# Exploring a nanobody interface with Chlorobium acylphosphatase

The target was acylphosphatase from Chlorobium, a small enzyme of a family that hydrolyzes acyl phosphates.

Target sequence: MTRRVHLIVSGRVQSVGFRMFIDRAARELQLSGWVKNLTGGNVEVNAQGAAPMIDELIKRAETGPSKSQVTGISIRELEPDSSLSGFSVIF

Starting nanobody (VHH, 118 residues): QVQLVESGGGLVQAGGSLRLSCAASRSLSRYDEIGWYRQAPGKQRELVADILSDGSADYADSVKGRFTIARDNAKNTAYLQMNSLKPEDTAVYYCNAESRDPDYPDLWGQGTQVTVSS

Modelled complex:
């Protein structure tokens, strides 16, 4: 079952290698979508793929890379988007 | 105005090496994360290496063991040493700098072409 999620990750999550961490995780989990920094310090993730792999991505995002400190994740379900392919860091 | 300028790209034979430089017009010491990205024609831009202000580095699996990122804050320059180059490494390479300080917006270079011939 394909899921698409929109995540807003809060905390010390910019300029700590967080986007690289998410990009690598998403590629390993065969997810499509993107990750970006938001004005104000949060990180936004849009990810689509197999439901268990989305669950794993969220779990990894809660941990983050060693220099990060995640204080919260907002999760919103989206309708699948068949046009998404690959995973990228966007700006 | 702070800008980044990449250099060191070019044509190289497979198995060869190149060193990319990313020079800033002002101090890089205020930037917490410096990254190198690459984009091949028709492909997504991918982050291949980053380095934090404490010197810790991370790499995409496709380049790990072959590429080394470094930063020299005294020279306001970051480097990407690329060894054992493969045709698959052919891309435009961009450097990027980020700061947690909102007074220091993200910086990008214009890119430098790397072409690896077989």
């Amino acid at each position: 079952m394909t899921r698409r999620v929109h995540l807003i990750v809060s905390g010390r999550v910019q300029s700590v290698g967080f986007r690289m961490f998410i990009d690598r995780a998403a590629r390993e989990l065969q997810l499509s979508g993107w990750v970006k920094n938001l004005t104000g310090g949060n990180v936004e993730v849009n990810a689509q793929g197999a439901a268990p792999m989305i669950d794993e991505l969220i779990k990894r995002a809660e941990t983050g890379p060693s220099k990060s400190q995640v204080t919260g994740i907002s999760i919103r379900e989206l309708e699948p988007d068949s046009s998404l392919s690959g995973f990228s860091v966007i700006f | 105005q702070v800008q980044l300028v990449e250099s060191g790209g070019g044509l190289v034979q497979a198995g060869g090496s190149l060193r990319l430089s990313c020079a800033a017009s002002r101090s890089l010491s205020r930037y917490d994360e410096i990254g190198w990205y690459r984009q091949a024609p028709g492909k997504q831009r991918e982050l291949v290496a980053d380095i934090l202000s404490d010197g810790s580095a991370d790499y995409a699996d496709s380049v790990k063991g072959r590429f080394t990122i470094a930063r020299d804050n005294a020279k306001n320059t970051a480097y990407l040493q690329m060894n054992s180059l493969k045709p698959e490494d052919t891309a435009v390479y961009y450097c990027n700098a980020e700061s947690r300080d909102p007074d220091y917006p993200d910086l990008w270079g214009q890119g430098t072409q790397v072409t690896v011939s077989s």

The site took in a target loop with R12, S15, V16 and G17, and the following helix with R19, M20 and R24. It extended to N37, K67 and the C-terminal stretch that includes V89 and F91. Numbering here is sequential along each chain and follows no antibody scheme.

The starting binder met this surface with all three CDR loops and part of its framework. Each variant was made from the best design so far and compared with it. All structures and outcomes below were predicted computationally, and none was measured.

## D to I at position 54, S to K at position 99

This variant ranked lower than the starting design. Binder D54, in CDR2, had formed a salt bridge with target K67, while S99 in CDR3 only grazed target S15. Isoleucine cannot pair with a charge, which may explain the drop, but the variant could not be placed reliably on the target, so its contacts were unknown.

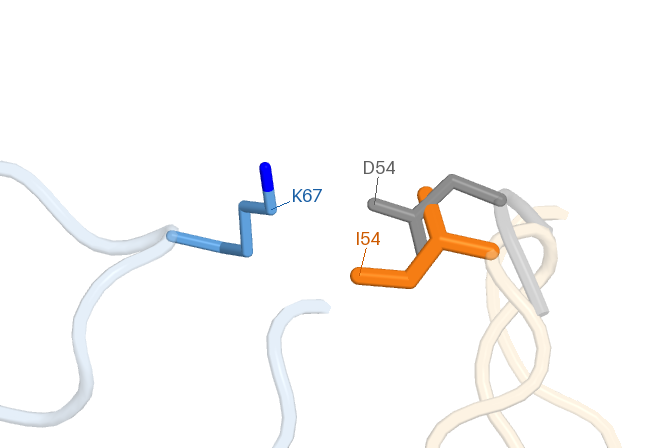
D to I at position 54 beside target K67, with the old side chain in gray, the new one in orange and the target residue in blue. The close-ups each come from a single predicted structure, whose polar contacts are dashed; the discussion ignores those that don't recur across predictions.

## D to E at position 58, R to L at position 100

The ranking hardly moved, and the starting design stayed. In CDR2, the longer E58 preserved the salt bridge to target R24. In CDR3, L100 still rested against target S15 and no longer put a positive charge near target R12, but that apparent relief brought no net gain.

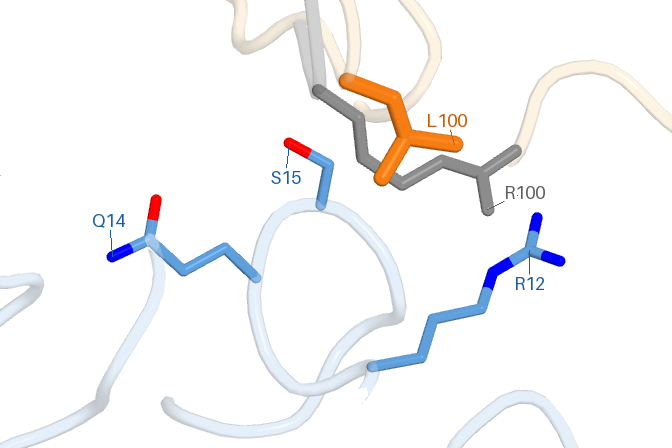
R to L at position 100, with target R12, Q14 and S15.

## L to K at position 52, R to N at position 100

Together these substitutions were computed to be strongly unfavorable. Binder L52, in CDR2, had nestled against target V16 and K67, and binder R100 against target R12 and S15. No trustworthy complex emerged. A lysine at 52 would plausibly be a poor neighbor for both a nonpolar valine and another lysine.

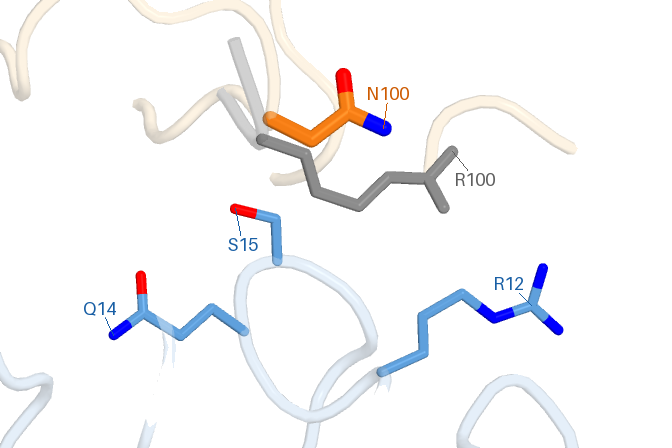
R to N at position 100, overlaid on the earlier design's pose near target R12, Q14 and S15.

## D to P at position 32, D to L at position 54

A weaker binder was expected from this pair. D32 in CDR1 had touched target S15, and binder D54 had paired with target K67. The new binding geometry was uncertain. Leucine forfeits the salt bridge and proline constrains the backbone, so either could have contributed.

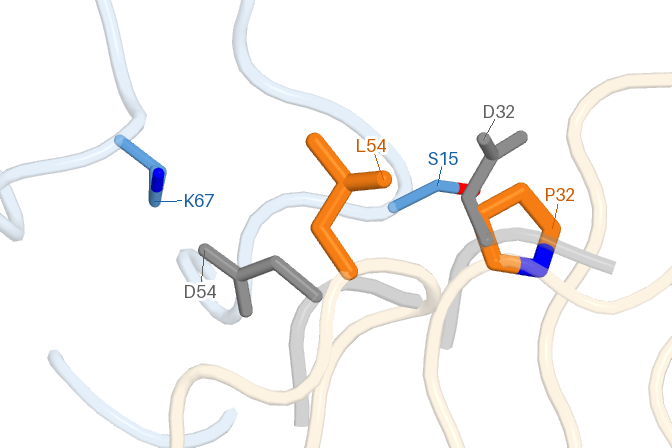
D to P at position 32 and D to L at position 54, with target S15 and K67.

## D to Q at position 50, E to L at position 98

The variant ranked worse. E98 in CDR3 had hydrogen-bonded to target S15 and N37 and formed a salt bridge with target R19, while D50 in CDR2 lay against target M20. A leucine side chain can make none of those polar bonds. That was a likely cost, though there was no dependable model to confirm it.

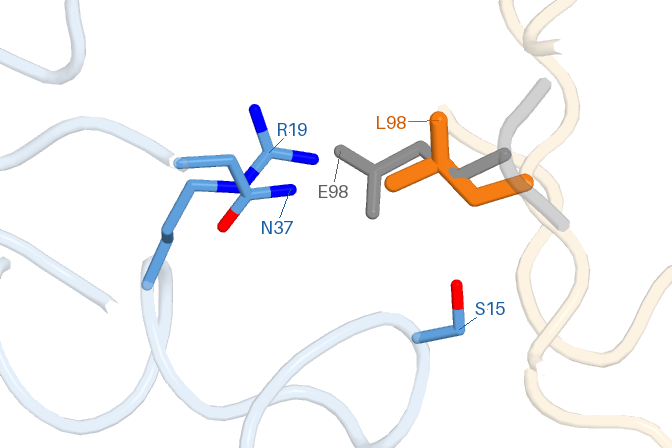
E to L at position 98, with target S15, R19 and N37.

## R to E at position 100, D to E at position 106

These CDR3 substitutions ranked about level with the start and were not kept. Binder E100 turned a like-charge encounter with target R12 into a salt bridge. Binder E106 reached target R19 for another, where D106 had only brushed target N37.

The framework gained contacts with target R19, V89 and F91 and lost those with G86 and F87. The contacts did not explain why two added salt bridges yielded no advantage.

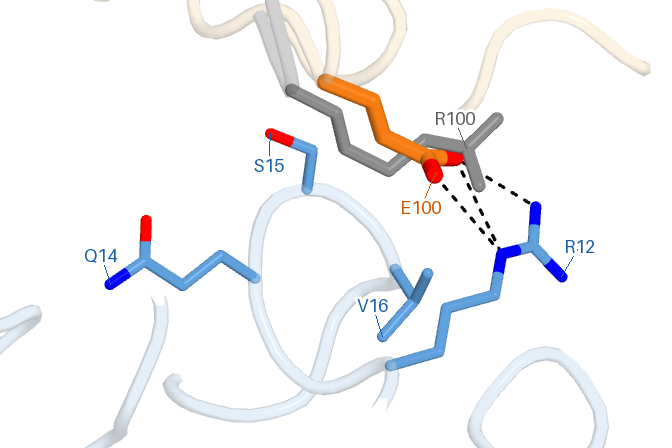
R to E at position 100, with target R12, Q14, S15 and V16.

## L to V at position 52, D to Y at position 58

This CDR2 pair was computed to be unfavorable, and its placement on the target was unresolved. The shorter valine may have fallen short of target V16 and K67, which leucine had reached. Tyrosine lacks the charge that had paired binder D58 with target R24.

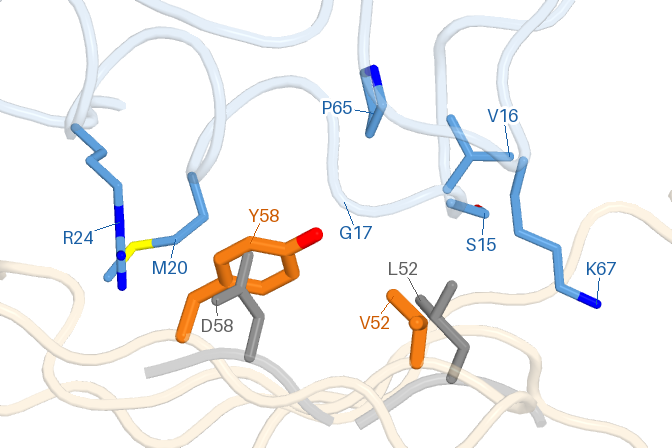
L to V at position 52 and D to Y at position 58, with target V16, M20, R24 and K67.

## L to V at position 52, D to K at position 58

Here the ranking fell far below the start, again without a reliable complex. The variant differed from the previous one only at binder position 58, so the steeper fall pointed to lysine. A positive charge facing target R24 would probably replace the original attraction with repulsion.

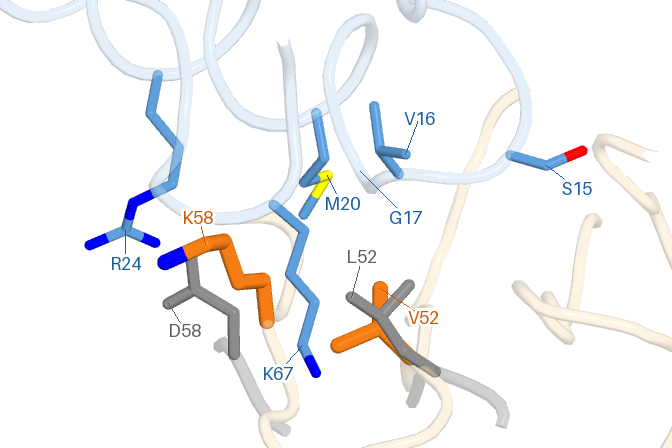
L to V at position 52 and D to K at position 58, with target V16, M20, R24 and K67.

## E to K at position 33, D to S at position 50

This variant was expected to be a much weaker binder. E33 in CDR1 had lain against target S15 and hydrogen-bonded to the backbone of target G17, while binder D50 touched target M20. The new contacts could not be established. Lysine cannot accept a backbone hydrogen bond as glutamate can, though the serine may also have mattered.

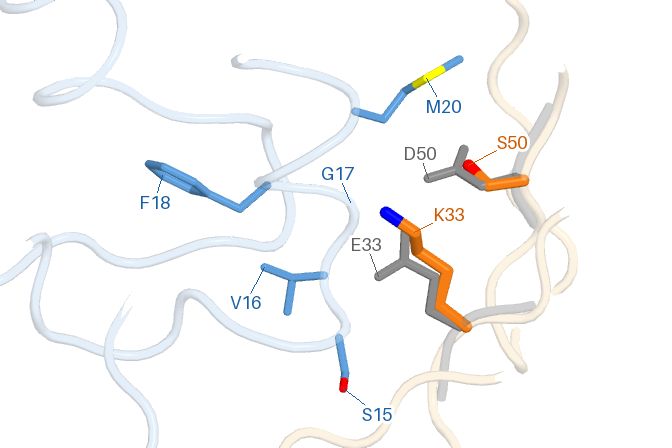
E to K at position 33 and D to S at position 50, overlaid on the earlier pose near target S15, G17 and M20.

## E to N at position 33, R to F at position 100

The pair ranked far lower, with no well-defined binding arrangement. Asparagine may have been too short to keep the bond from binder position 33 to the target G17 backbone. Phenylalanine would also bring a bulky ring to polar target R12 and S15, where binder R100 had rested.

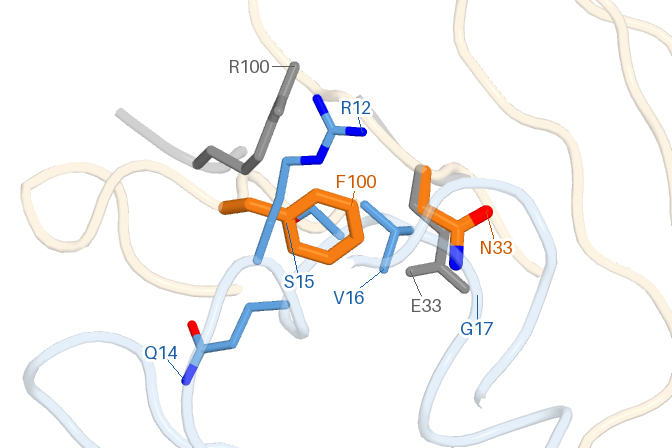
E to N at position 33 and R to F at position 100, overlaid on the earlier pose near target R12, S15 and G17.

## D to R at position 50, D to T at position 58

These substitutions were computed to be highly unfavorable. The two CDR2 aspartates had contacted target M20 and R24, respectively. Removing both acids and adding an arginine plausibly set the binder at odds with a helix bearing R19 and R24, although the modelled complex was too uncertain to show it.

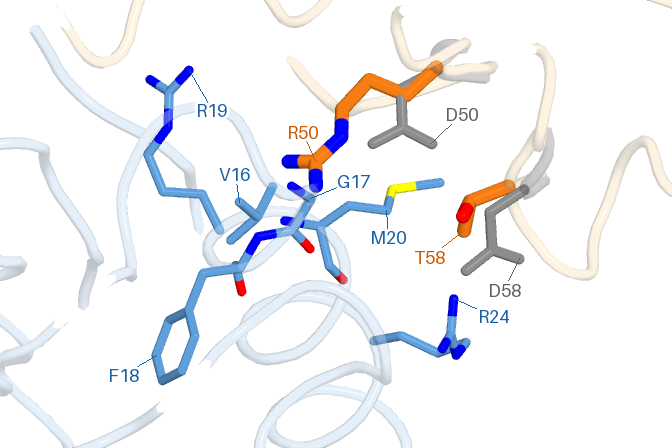
D to R at position 50 and D to T at position 58, overlaid on the earlier pose near target R19, M20 and R24.

## L to F at position 52, R to G at position 100

This variant ranked below the start. Binder F52 kept leucine's contacts with target V16 and K67 and added G17, but G100 lost target R12 and scarcely reached S15. Binder R45 gained target F91, while binder D50 lost target M20. The larger ring may have disturbed nearby packing, or glycine may have loosened CDR3.

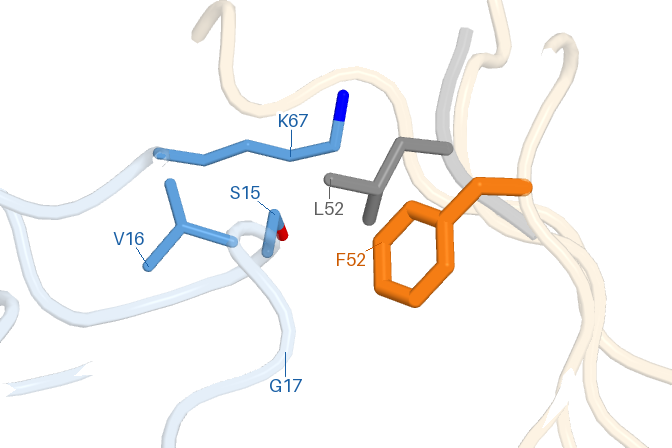
L to F at position 52, with target S15, V16, G17 and K67.

## D to E at position 58, D to E at position 106

Lengthening both acids left the ranking essentially unchanged, so neither was adopted. Binder E58 held the salt bridge to target R24, and E106 traded a glancing contact with target N37 for one with R19. The binder gained packing on target V89 and F91 but lost contacts with G86, F87 and S15, perhaps an even exchange.

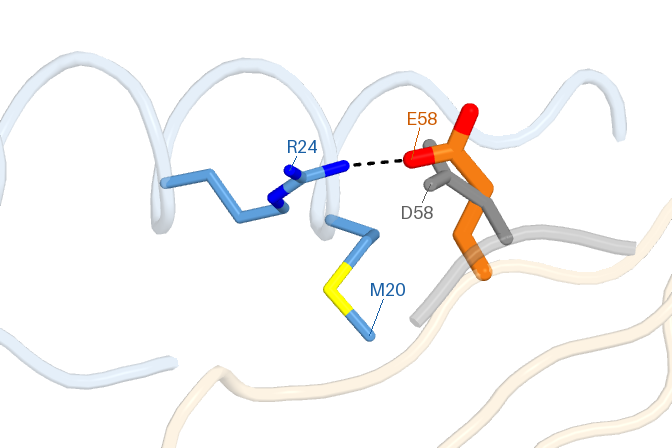
D to E at position 58, with target M20 and R24.

## L to K at position 52, R to E at position 100

The variant was expected to bind more weakly and could not be positioned with confidence. Binder E100 had been tolerated earlier, so suspicion fell on losing leucine's packing against target V16 and K67. The drop was smaller than with K52 and N100, possibly because glutamate better suited target R12.

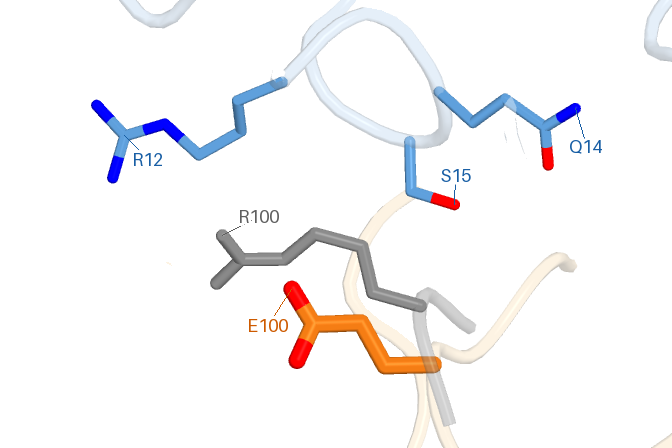
R to E at position 100, overlaid on the earlier pose near target R12, Q14 and S15.

## E to D at position 98, D to N at position 106

This variant ranked far higher and became the best design so far, carrying both substitutions forward. The shorter binder D98 kept the salt bridge to target R19 and the hydrogen bond to N37, while letting go of S15. Binder N106 settled against target F91, where D106 had merely skimmed N37.

Elsewhere, binder E33 gained a salt bridge to target R19, binder N96 met target F91, and binder D58 met target M20. Framework Q44 lost target G86 and F87. A shorter acid and a neutral amide may have allowed a closer fit around R19 and F91, but neither substitution was tested alone.

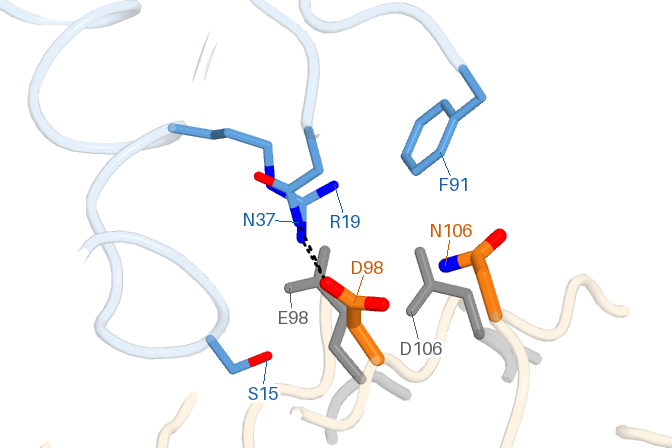
E to D at position 98 and D to N at position 106, with target S15, R19, N37 and F91.

## D to Q at position 50, D to E at position 58

Against the new best design, this pair ranked worse. Both binder positions still touched target M20, and E58 retained the salt bridge to target R24, but framework Y37 lost target V89. Since E58 had been tolerated before, glutamine was the likelier cause, though its own contacts did not show why.

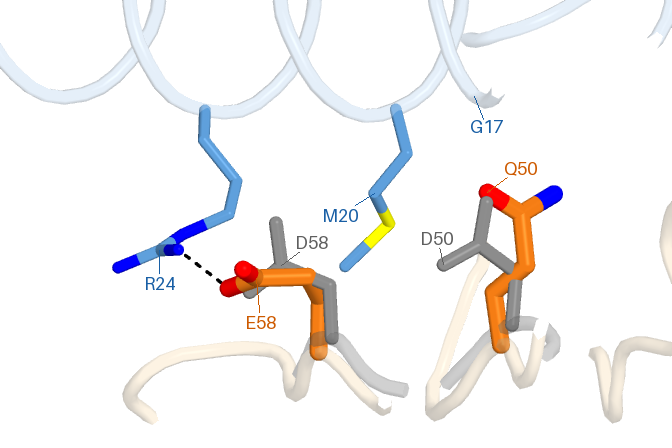
D to Q at position 50 and D to E at position 58, with target G17, M20 and R24.

## R to S at position 100, N to E at position 106

A much weaker binder was predicted. Binder S100 kept little of arginine's contact with target S15, and E106 left target F91 for a salt bridge with R19. Binder Y37 and N96 also lost F91, although R45 gained it and the S99 backbone bonded to target S15. Disrupted packing around F91 may have outweighed the new bonds, but serine's share could not be separated.

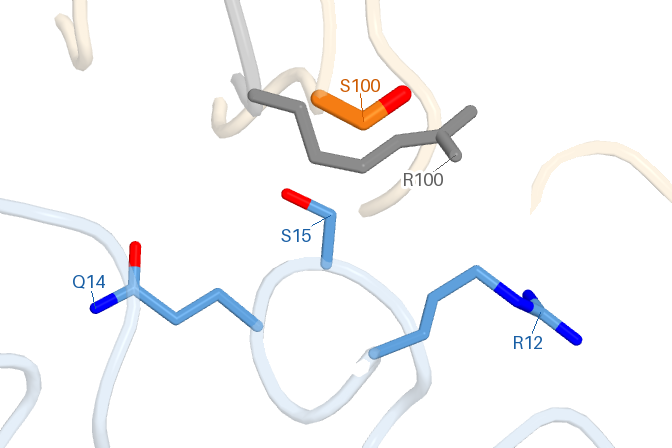
R to S at position 100, with target R12, Q14 and S15.

## D to E at position 58, Y to K at position 59

These CDR2 substitutions were computed to be favorable, and both were kept. Binder E58 retained the salt bridge to target R24 but left M20. Binder K59, like the tyrosine before it, made only marginal contact with either.

Framework D61 gained a salt bridge to target R24, while binder D98 lost its hydrogen bond to target N37. Earlier pairs containing E58 had brought no gain, so lysine may have helped indirectly, alone or together with the glutamate.

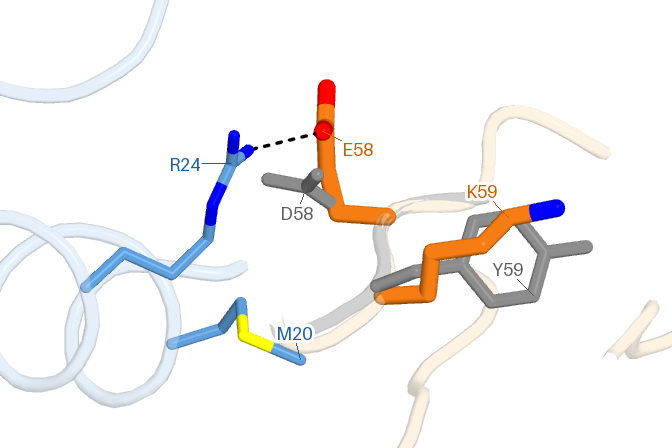
D to E at position 58 and Y to K at position 59, with target M20 and R24.

## The final design

The overall best design carried D to E at position 58, Y to K at position 59, E to D at position 98 and D to N at position 106. It ranked far higher than the start, and its interface was predicted with confidence.

Final sequence: QVQLVESGGGLVQAGGSLRLSCAASRSLSRYDEIGWYRQAPGKQRELVADILSDGSAEKADSVKGRFTIARDNAKNTAYLQMNSLKPEDTAVYYCNADSRDPDYPNLWGQGTQVTVSS

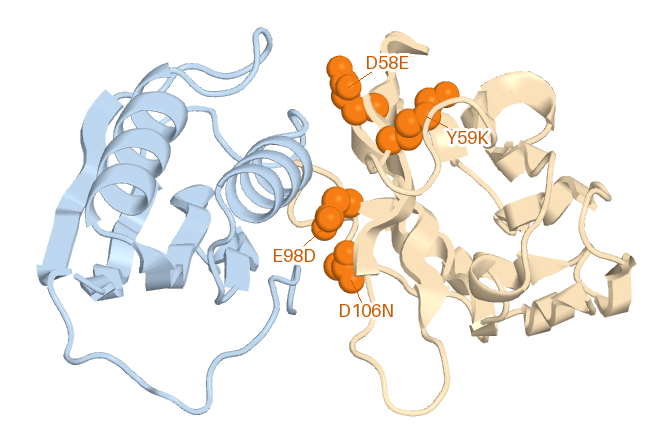
The final complex, with the target in pale blue, the binder in pale orange and the side chains that differ from the start as orange spheres.

## What this target wants from a binder

The predictions favored acidic binder side chains facing the target's positive charges: E33 and D98 at R19, E58 and D61 at R24, and D54 at K67. Binder E33 also held the target G17 backbone.

They favored close packing between those charges as well. Binder L52 supplied a medium-sized nonpolar side chain for target V16 and K67, and binder L47 and D50 covered target M20. Binder Y37, N96, N106 and W108, all aromatics or neutral amides, gathered around target F91.

Because substitutions came in pairs, lessons about single positions remain inferences. The predictions argued against removing the binder's acids at 33, 50, 54, 58 or 98, especially for a positive charge at 33, 50 or 58, and against replacing L52 or returning an acid to 106. Extra salt bridges from 100 and 106 were not enough. The favored designs paired acids with target R19, R24 and K67 while surrounding F91 with uncharged side chains.